# Minibinder swaps against uracil phosphoribosyltransferase

Target, uracil phosphoribosyltransferase: MATNLPPNVHVSQHPSVQAKMSQLRSKSASARETNALVHEISLIVACEALAKSLAPVPGPKDQTPIGADYETADVSPSTMCIVPILRSGLAMVDAVQTVLPRLVPVHHLGMYREPSTLDPVEYYNNLSSAGSGAASLAILVDPIIATGGTCAAAIQTLREWGAKRVLVLSVLGAAAGVAQVAREWPEGTELWMAAVDEGLTPEGMVKPGLGDVGDRLFLTLGK

Starting binder: HDVLLSMTERQRERMLRRMPPEDFDFFERKLDELEREYADSPASRAHLARFRAELREHHAARQ

This is the structural model for those sequences.
């Protein structure tokens, strides 16, 4: 377990997450198994994160099937969205939607780091499609945080859009990259991770890691 | 509604030039979804068909 993480970084202590992570790291896991494990880990991490990020509020009154009155419950903040970073972030969306108590908009970000300059490049952004303005909570999802540059740029984009808070959900990150993401907007950002590894390879992959998650999710042969 | 429906020709060309090749499949599926959603709008259908042709041209050119 990595130490000295910023206070806005939370790592799941759920034993099922630890077991599923060990299965996900295996070189023998198929693309189908990799997709299922990312989804399942995302369910648990989202549950843990949302327990801290949402607050209960009273809803309207309703009746049970026998006609008994009761008070419904809702959550605060009232406006939320999921923001996957294309392409790998898509693997977490269905899990987060499942955990949330209502359907929320999904706003995709097409972003990557230019290999020669390392600058973030945004090629697609549908945040302007929101119509009624920025959501109060943007749930940014990306399964891997290696250097952290793409995720940090996405946080800045969401901040400029007008989100009041960003909740970052991720599966695995390198300690330095996670710290970079946590520093981008520390007052408005919380990170919830399944695991954090100590380092990166010279090629910029998380180590010991789990390989190239894009290749593993989408059947692209790697090394 | 998605920003893809309001893009000008210049905006579409800029997006497609920058798009990583591995992301083309996502946008093919997104165009499928929009075509179903806007099936009753001939203008939207024509716009989406044009965008799909441009997407496929850029994908083929980068092979």
């Amino acid at each position: 377990m990595a130490t000295n993480l910023p206070p806005n970084v939370h790592v799941s202590q759920h034993p099922s997450v630890q077991a599923k992570m060990s299965q996900l790291r295996s070189k023998s896991a198929s693309a189908r198994e990799t997709n299922a494990l990312v989804h399942e880990i995302s369910l648990i991490v989202a549950c843990e994160a949302l327990a801290k990020s949402l607050a209960p509020v009273p809803g309207p009154k309703d009746q049970t099937p026998i006609g008994a009155d009761y008070e419904t419950a809702d959550v605060s903040p009232s406006t939320m969205c999921i923001v996957p970073i294309l392409r790998s972030g898509l693997a977490m969306v269905d899990a987060v939607q499942t955990v949330l108590p209502r359907l929320v908009p999904v706003h995709h970000l097409g972003m990557y780091r230019e290999p020669s300059t390392l600058d973030p490049v945004e090629y697609y952004n549908n945040l302007s499609s929101a119509g009624s303005g920025a959501a109060s909570l943007a749930i940014l999802v990306d399964p891997i945080i290696a250097t952290g540059g793409t995720c940090a740029a996405a946080i800045q984009t969401l901040r400029e859009w007008g989100a009041k808070r960003v909740l970052v959900l991720s599966v695995l990150g390198a300690a330095a990259g996670v710290a970079q993401v946590a520093r981008e907007w520390p007052e408005g950002t919380e990170l919830w991770m399944a695991a954090v590894d100590e380092g990166l390879t010279p090629e910029g992959m998380v180590k010991p890691g789990l390989g190239d998650v894009g290749d593993r999710l989408f059947l692209t042969l790697g090394k | 509604h998605d920003v893809l429906l309001s893009m000008t020709e210049r905006q579409r060309e800029r997006m497609l030039r920058r798009m990583p090749p591995e992301d083309f499949d996502f946008f093919e599926r997104k165009l499928d979804e929009l075509e179903r959603e806007y099936a009753d709008s001939p203008a939207s259908r024509a716009h989406l068909a044009r965008f799909r042709a441009e997407l496929r041209e850029h994908h083929a050119a980068r092979q």

All structures and binding effects here were computed, not measured, and may be mistaken.

## Step 1: R18K and D23S

Swapping R18K and D23S into the starting binder made it rank far worse. The binder's Arg18, in helix 1, had made a backbone hydrogen bond with the target's Tyr112. Its Asp23, in helix 2, had hydrogen-bonded to and rested against the target's Tyr123. The variant had no reliable binding pose. Serine lacks aspartate's charge and reach, but this pair alone could not show which swap was responsible.

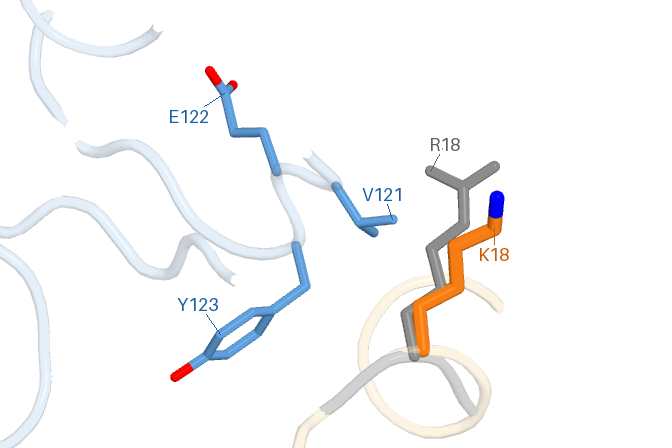
R18K overlaid on the earlier pose, with the old side chain gray, the new one orange, and target Val121, Glu122 and Tyr123 blue. These views use one predicted model apiece and draw its polar contacts as dashes; the text counts only contacts that most of the models share.

## Step 2: L4H

With L4H, predicted binding was greatly reduced. Leu4, in the binder's N-terminal loop, had lain against the target's Tyr124, and with histidine the binder could not be placed with confidence. A polar ring was probably a poor substitute for a hydrophobic side chain against the tyrosine. The starting design remained the current lead.

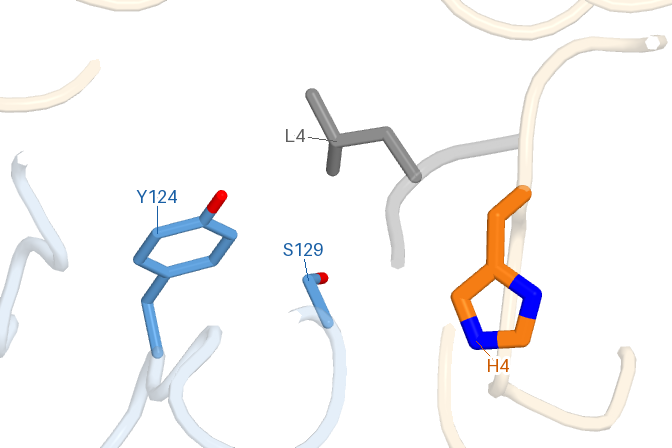
L4H overlaid on the earlier pose, near target Tyr124 and Ser129.

## Step 3: D2N and V3I

The pair D2N and V3I ranked worse and was dropped. In the same binder loop, Asp2 had hydrogen-bonded to the target's Tyr124 and Asn126, while Val3 had touched both and made a backbone hydrogen bond with Ser129. No dependable pose emerged. Removing the charge may have weakened Asp2's bonds, or isoleucine may have crowded the loop.

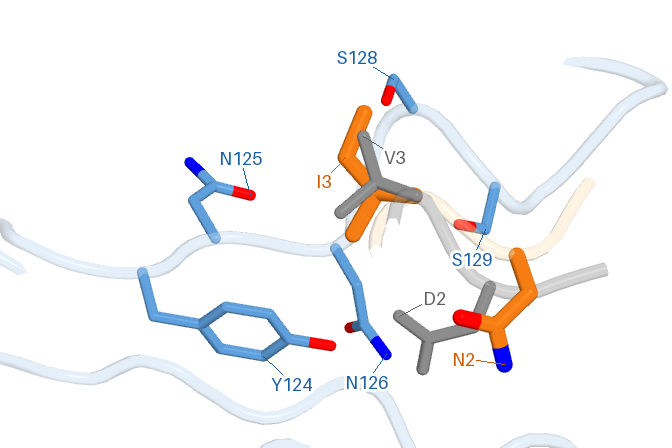
D2N and V3I overlaid on the earlier pose, beside target Tyr124, Asn125, Asn126, Ser128 and Ser129.

## Step 4: H1R and Q11E

H1R with Q11E ranked better and became the current lead. The binder's His1 had made a backbone hydrogen bond with the target's Ser129, whereas Arg1 only grazed Ser129 and Ala130. Position 11, in helix 1, had no lasting target contact as either glutamine or glutamate. The contacts did not explain the gain, and neither swap could be credited alone.

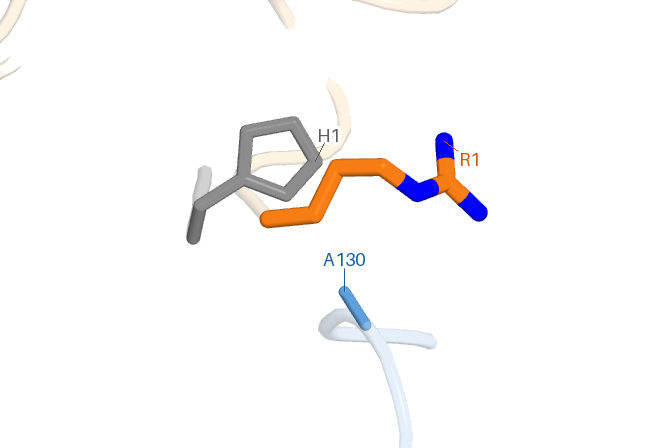
H1R near target Ala130.

## Step 5: L4H and F27Y

Combining L4H with F27Y gave what was expected to be a much weaker binder, with no trustworthy pose. In the current lead, Leu4 leaned on the target's Tyr124, and Phe27 in helix 2 sat against the target's Leu86, Tyr123 and Tyr124. Tyrosine would add a hydroxyl to that largely hydrophobic patch, but L4H had already been very damaging alone, so the effect of F27Y stayed unknown.

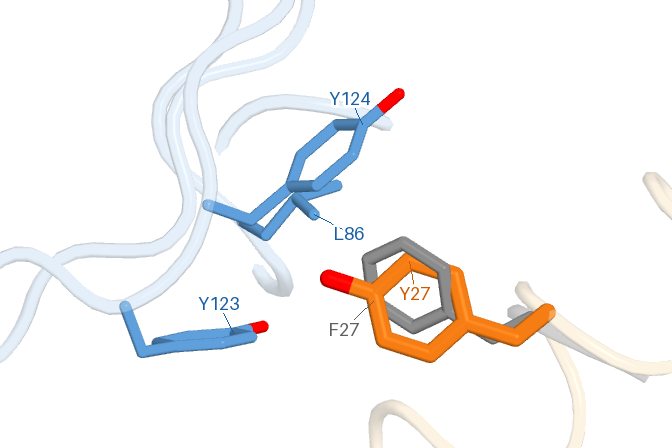
F27Y overlaid on the earlier pose, among target Leu86, Tyr123 and Tyr124.

## Step 6: E9A and R18K

Predicted binding improved with E9A and R18K, and both were carried forward. The binder's Lys18, like Arg18 before it, made a backbone hydrogen bond with the target's Tyr112 and lay against Val121. Position 9 made no stable target contact before or after. Alanine may have steadied helix 1, but the contacts offered no explanation. Since Lys18 was tolerated here, D23S became the likelier cause of the loss in step 1.

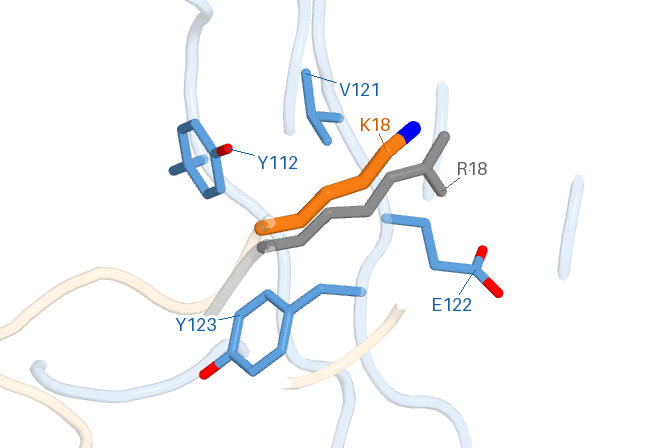
R18K beside target Tyr112, Val121, Glu122 and Tyr123.

## Step 7: F26K

F26K ranked far worse than the current lead. The binder's Phe26, in helix 2, had covered the target's Leu86, Leu90 and His108, and the lysine variant found no convincing pose. A flexible, charged side chain presumably could not replace a broad nonpolar ring against the leucines.

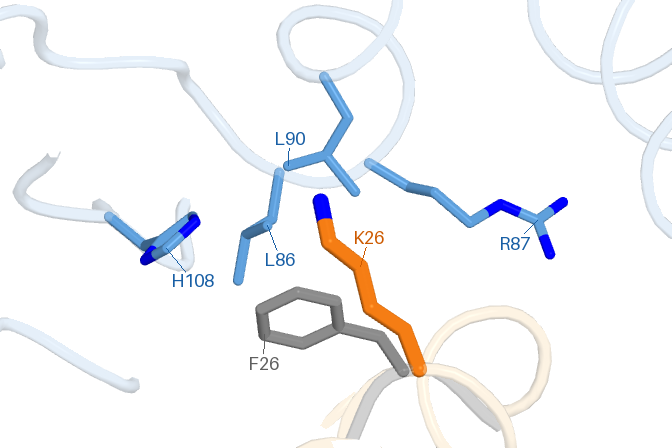
F26K overlaid on the earlier pose, facing target Leu86, Arg87, Leu90 and His108.

## Step 8: L4K and M19L

Together, L4K and M19L sharply reduced predicted binding and left the pose uncertain. The binder's Leu4 had contacted the target's Tyr124, and Met19, in the loop between helices 1 and 2, had contacted Tyr123. Lysine put a charge where histidine had already fared badly, which could account for the loss. The branched leucine at position 19 may also have contributed.

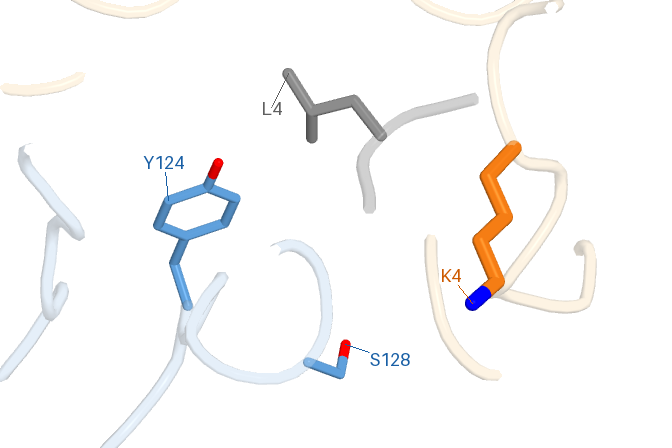
L4K overlaid on the earlier pose, near target Tyr124 and Ser128.

## Step 9: M15F

M15F was expected to be a stronger binder and took over as the current lead. From helix 1, the binder's Phe15 pressed against the target's Tyr123 and Tyr124, as Met15 had. A rigid aromatic ring plausibly fitted these tyrosines better than a flexible chain. The gain came even though the binder's Asp23 stopped packing against Tyr123 and kept only its hydrogen bond.

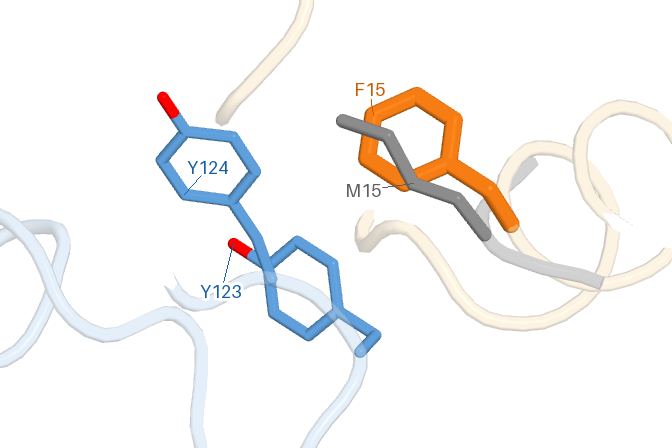
M15F next to target Tyr123 and Tyr124.

## Step 10: M19I and D23W

The design carrying M19I and D23W ranked far worse and could not be reliably positioned. Both original binder residues had engaged the target's Tyr123, Met19 by packing and Asp23 by a hydrogen bond. Tryptophan is much bulkier than aspartate and has no side-chain acceptor, while isoleucine branches close to the backbone. Either could have upset the fit around Tyr123.

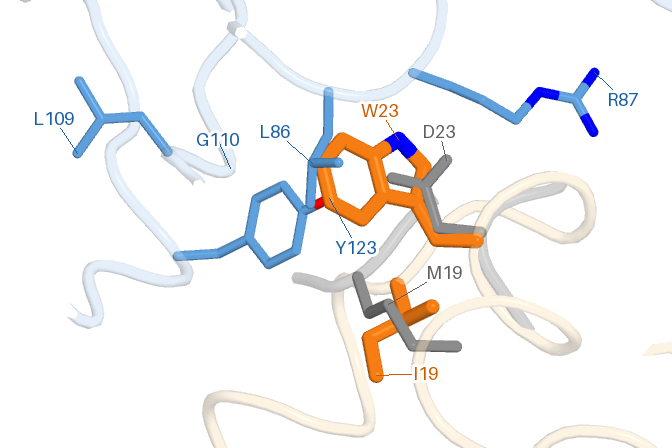
M19I and D23W overlaid on the earlier pose, with target Leu86, Arg87, Leu109, Gly110 and Tyr123.

## Step 11: F27M

On its own, F27M greatly reduced predicted binding. The binder's Phe27 had bridged the target's Leu86, Tyr123 and Tyr124, and no credible pose remained with methionine. Both residues are hydrophobic, so the ring's size and flat shape probably mattered. This echoed position 15, where phenylalanine had also outranked methionine against the same tyrosines.

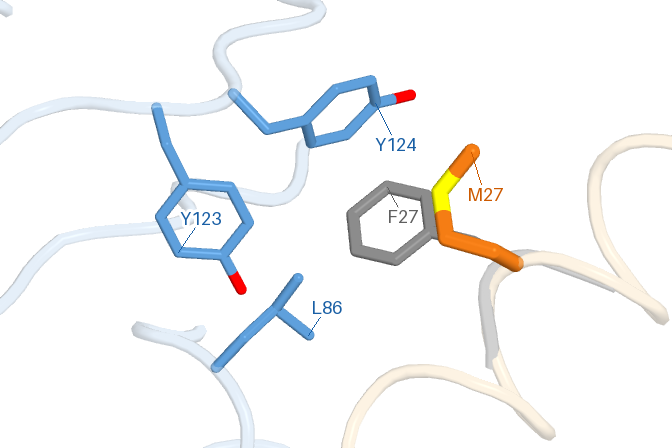
F27M overlaid on the earlier pose, among target Leu86, Tyr123 and Tyr124.

## Step 12: V3P

V3P ranked better and was adopted into the current lead. By this point the binder's Val3 touched only the target's Tyr124, whereas Pro3 reached Asn126 as well. The neighboring Asp2 also regained the hydrogen bond to Asn126 seen in the starting design. Proline restricts the backbone and may have held the loop in a shape suited to this surface.

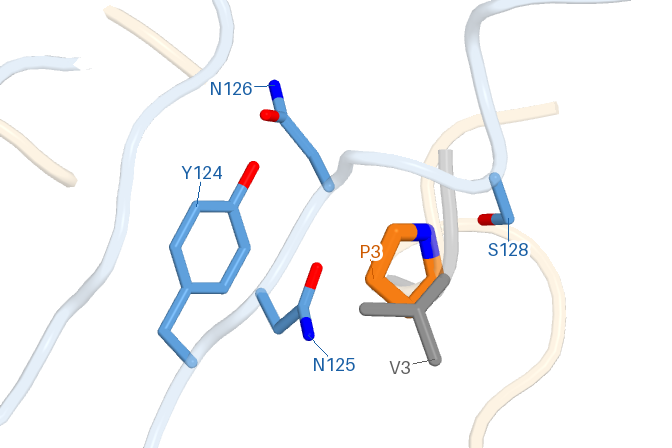
V3P beside target Tyr124, Asn125, Asn126 and Ser128.

## Step 13: E22D

E22D left predicted binding essentially unchanged and was not kept. The binder's Glu22, in helix 2, had made a backbone hydrogen bond with the target's Arg87 and also lain against it. The shorter Asp22 kept the bond and the negative charge but lost the packing, which apparently contributed little.

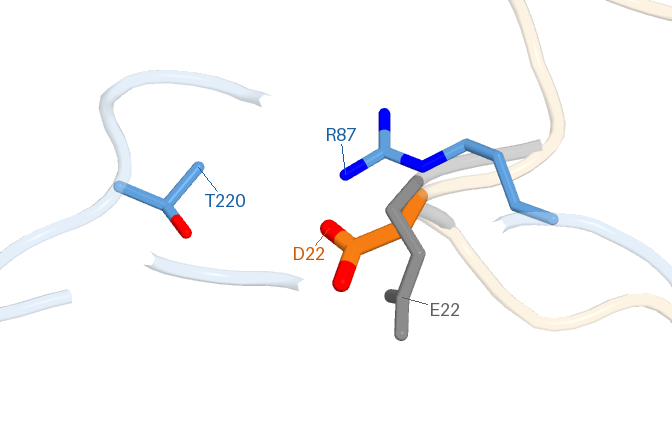
E22D with target Arg87 and Thr220.

## Step 14: D23E and F27M

Pairing D23E with F27M ranked far worse. The binder's Glu23 leaned on the target's Arg87 and Tyr123 but lacked Asp23's hydrogen bond to Tyr123. Met27 still met Tyr123 and Tyr124 but no longer reached Leu86. Elsewhere, the binder's Asp2 lost its bond to Asn126, and Lys18 picked up contact with Val121 again. F27M had been very costly alone, so the share due to D23E was unclear.

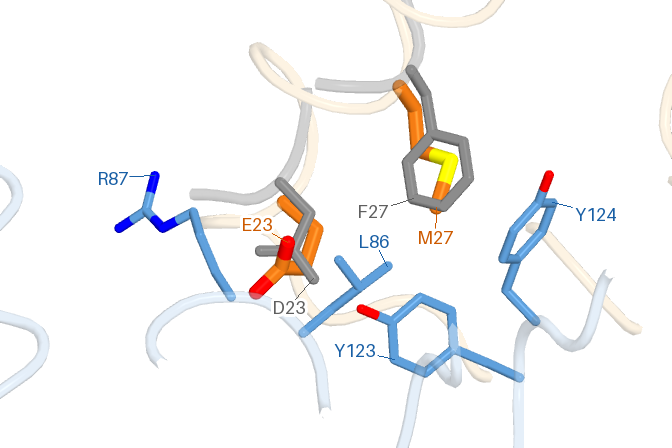
D23E and F27M with target Leu86, Arg87, Tyr123 and Tyr124.

## Step 15: E37Q

With E37Q, the design ranked about the same, and the current lead stood. Neither glutamate nor glutamine at this position in the binder's helix 2 made persistent contact with the target. Removing a charge away from the interface appeared to matter little.

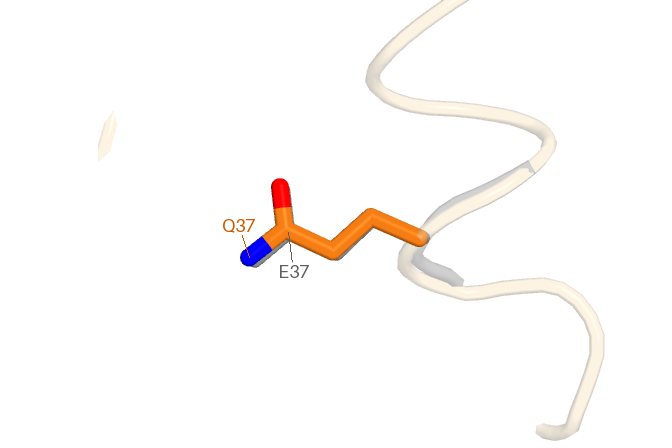
E37Q, with no target residue close enough to be drawn.

## Step 16: P3D and L4Y

P3D and L4Y produced what was expected to be a far weaker binder, with no well-defined pose. The binder's Pro3 had rested on the target's Tyr124 and Asn126, and Leu4 on Tyr124. Aspartate removed proline's rigidity and put a second negative charge beside Asp2, while tyrosine was larger and more polar than leucine. Either swap might have dislodged the loop.

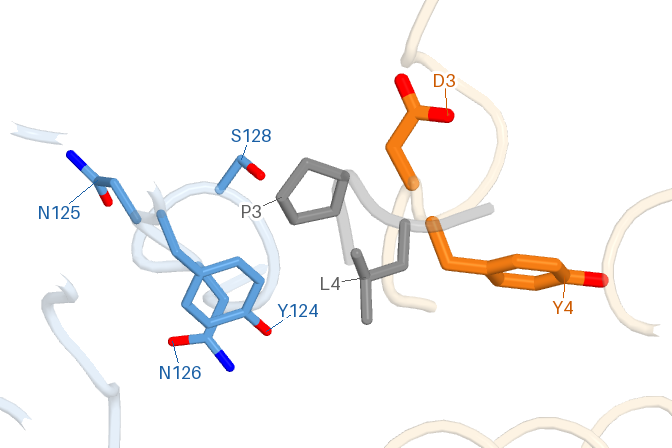
P3D and L4Y overlaid on the earlier pose, beside target Tyr124, Asn125, Asn126 and Ser128.

## Step 17: K30D

Predicted binding fell steeply with K30D. The binder's Lys30, in helix 2, had only brushed the target's His108, Tyr124 and Asn126, yet the aspartate variant had no reliable pose. Such light contacts did not explain the size of the drop. Reversing the charge may have disturbed the edge of the interface, or aspartate may have weakened the helix.

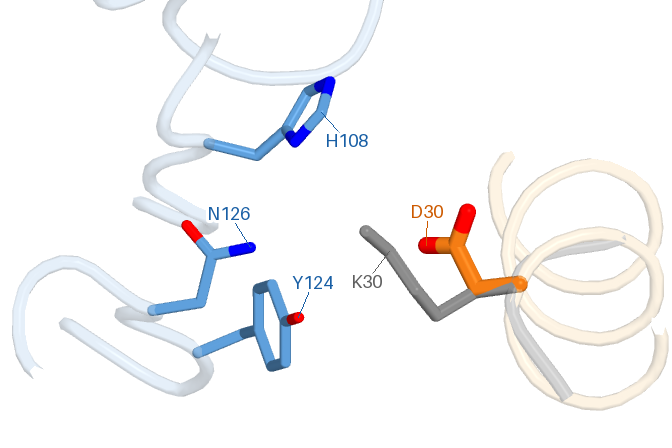
K30D overlaid on the earlier pose, near target His108, Tyr124 and Asn126.

## The final design

The best design came from step 12 and carried H1R, V3P, E9A, Q11E, M15F and R18K. It ranked far better than the start, and its interface was predicted with confidence.

Final binder: RDPLLSMTARERERFLRKMPPEDFDFFERKLDELEREYADSPASRAHLARFRAELREHHAARQ

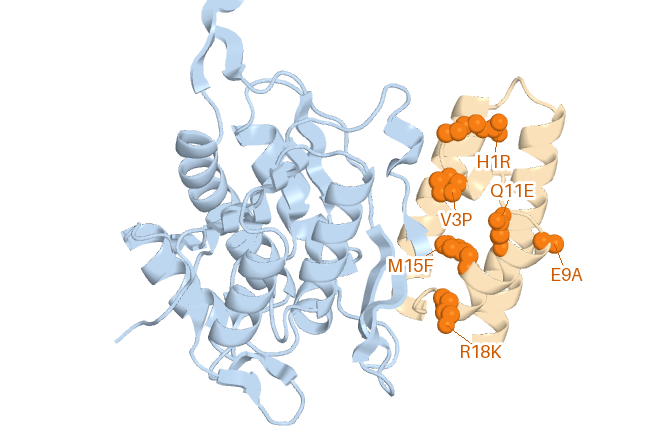
The whole final complex, with the target pale blue, the binder pale orange, and side chains that differ from the start as orange spheres.

## What this target wants from a binder

The predictions favored hydrophobic cover for the target's Tyr123 and Tyr124, which lie on a strand, and for the nearby Leu86 and Leu90. On the binder, that meant phenylalanine at positions 15, 26 and 27 and leucine at 4. Met19 and Pro20 added packing on Tyr123, though Met19 was never swapped alone and Pro20 not at all.

Around that core, the favored binder had a rigid Pro3 against the target's Tyr124 and Asn126, Asp2 hydrogen-bonded to the same residues, and Asp23 hydrogen-bonded to Tyr123. Every variant lacking either aspartate ranked worse, but each also carried another swap. The binder's positions 1, 18 and 22 made backbone hydrogen bonds with the target's Ser128, Tyr112 and Arg87, respectively, and looked more forgiving: histidine or arginine served at 1, arginine or lysine at 18, and either acidic residue at 22.

The predictions argued most clearly against histidine at binder position 4, lysine at 26, methionine at 27 and aspartate at 30. They favored keeping the core nonpolar and its rings in place, and preserving Lys30 despite its light contact with the target.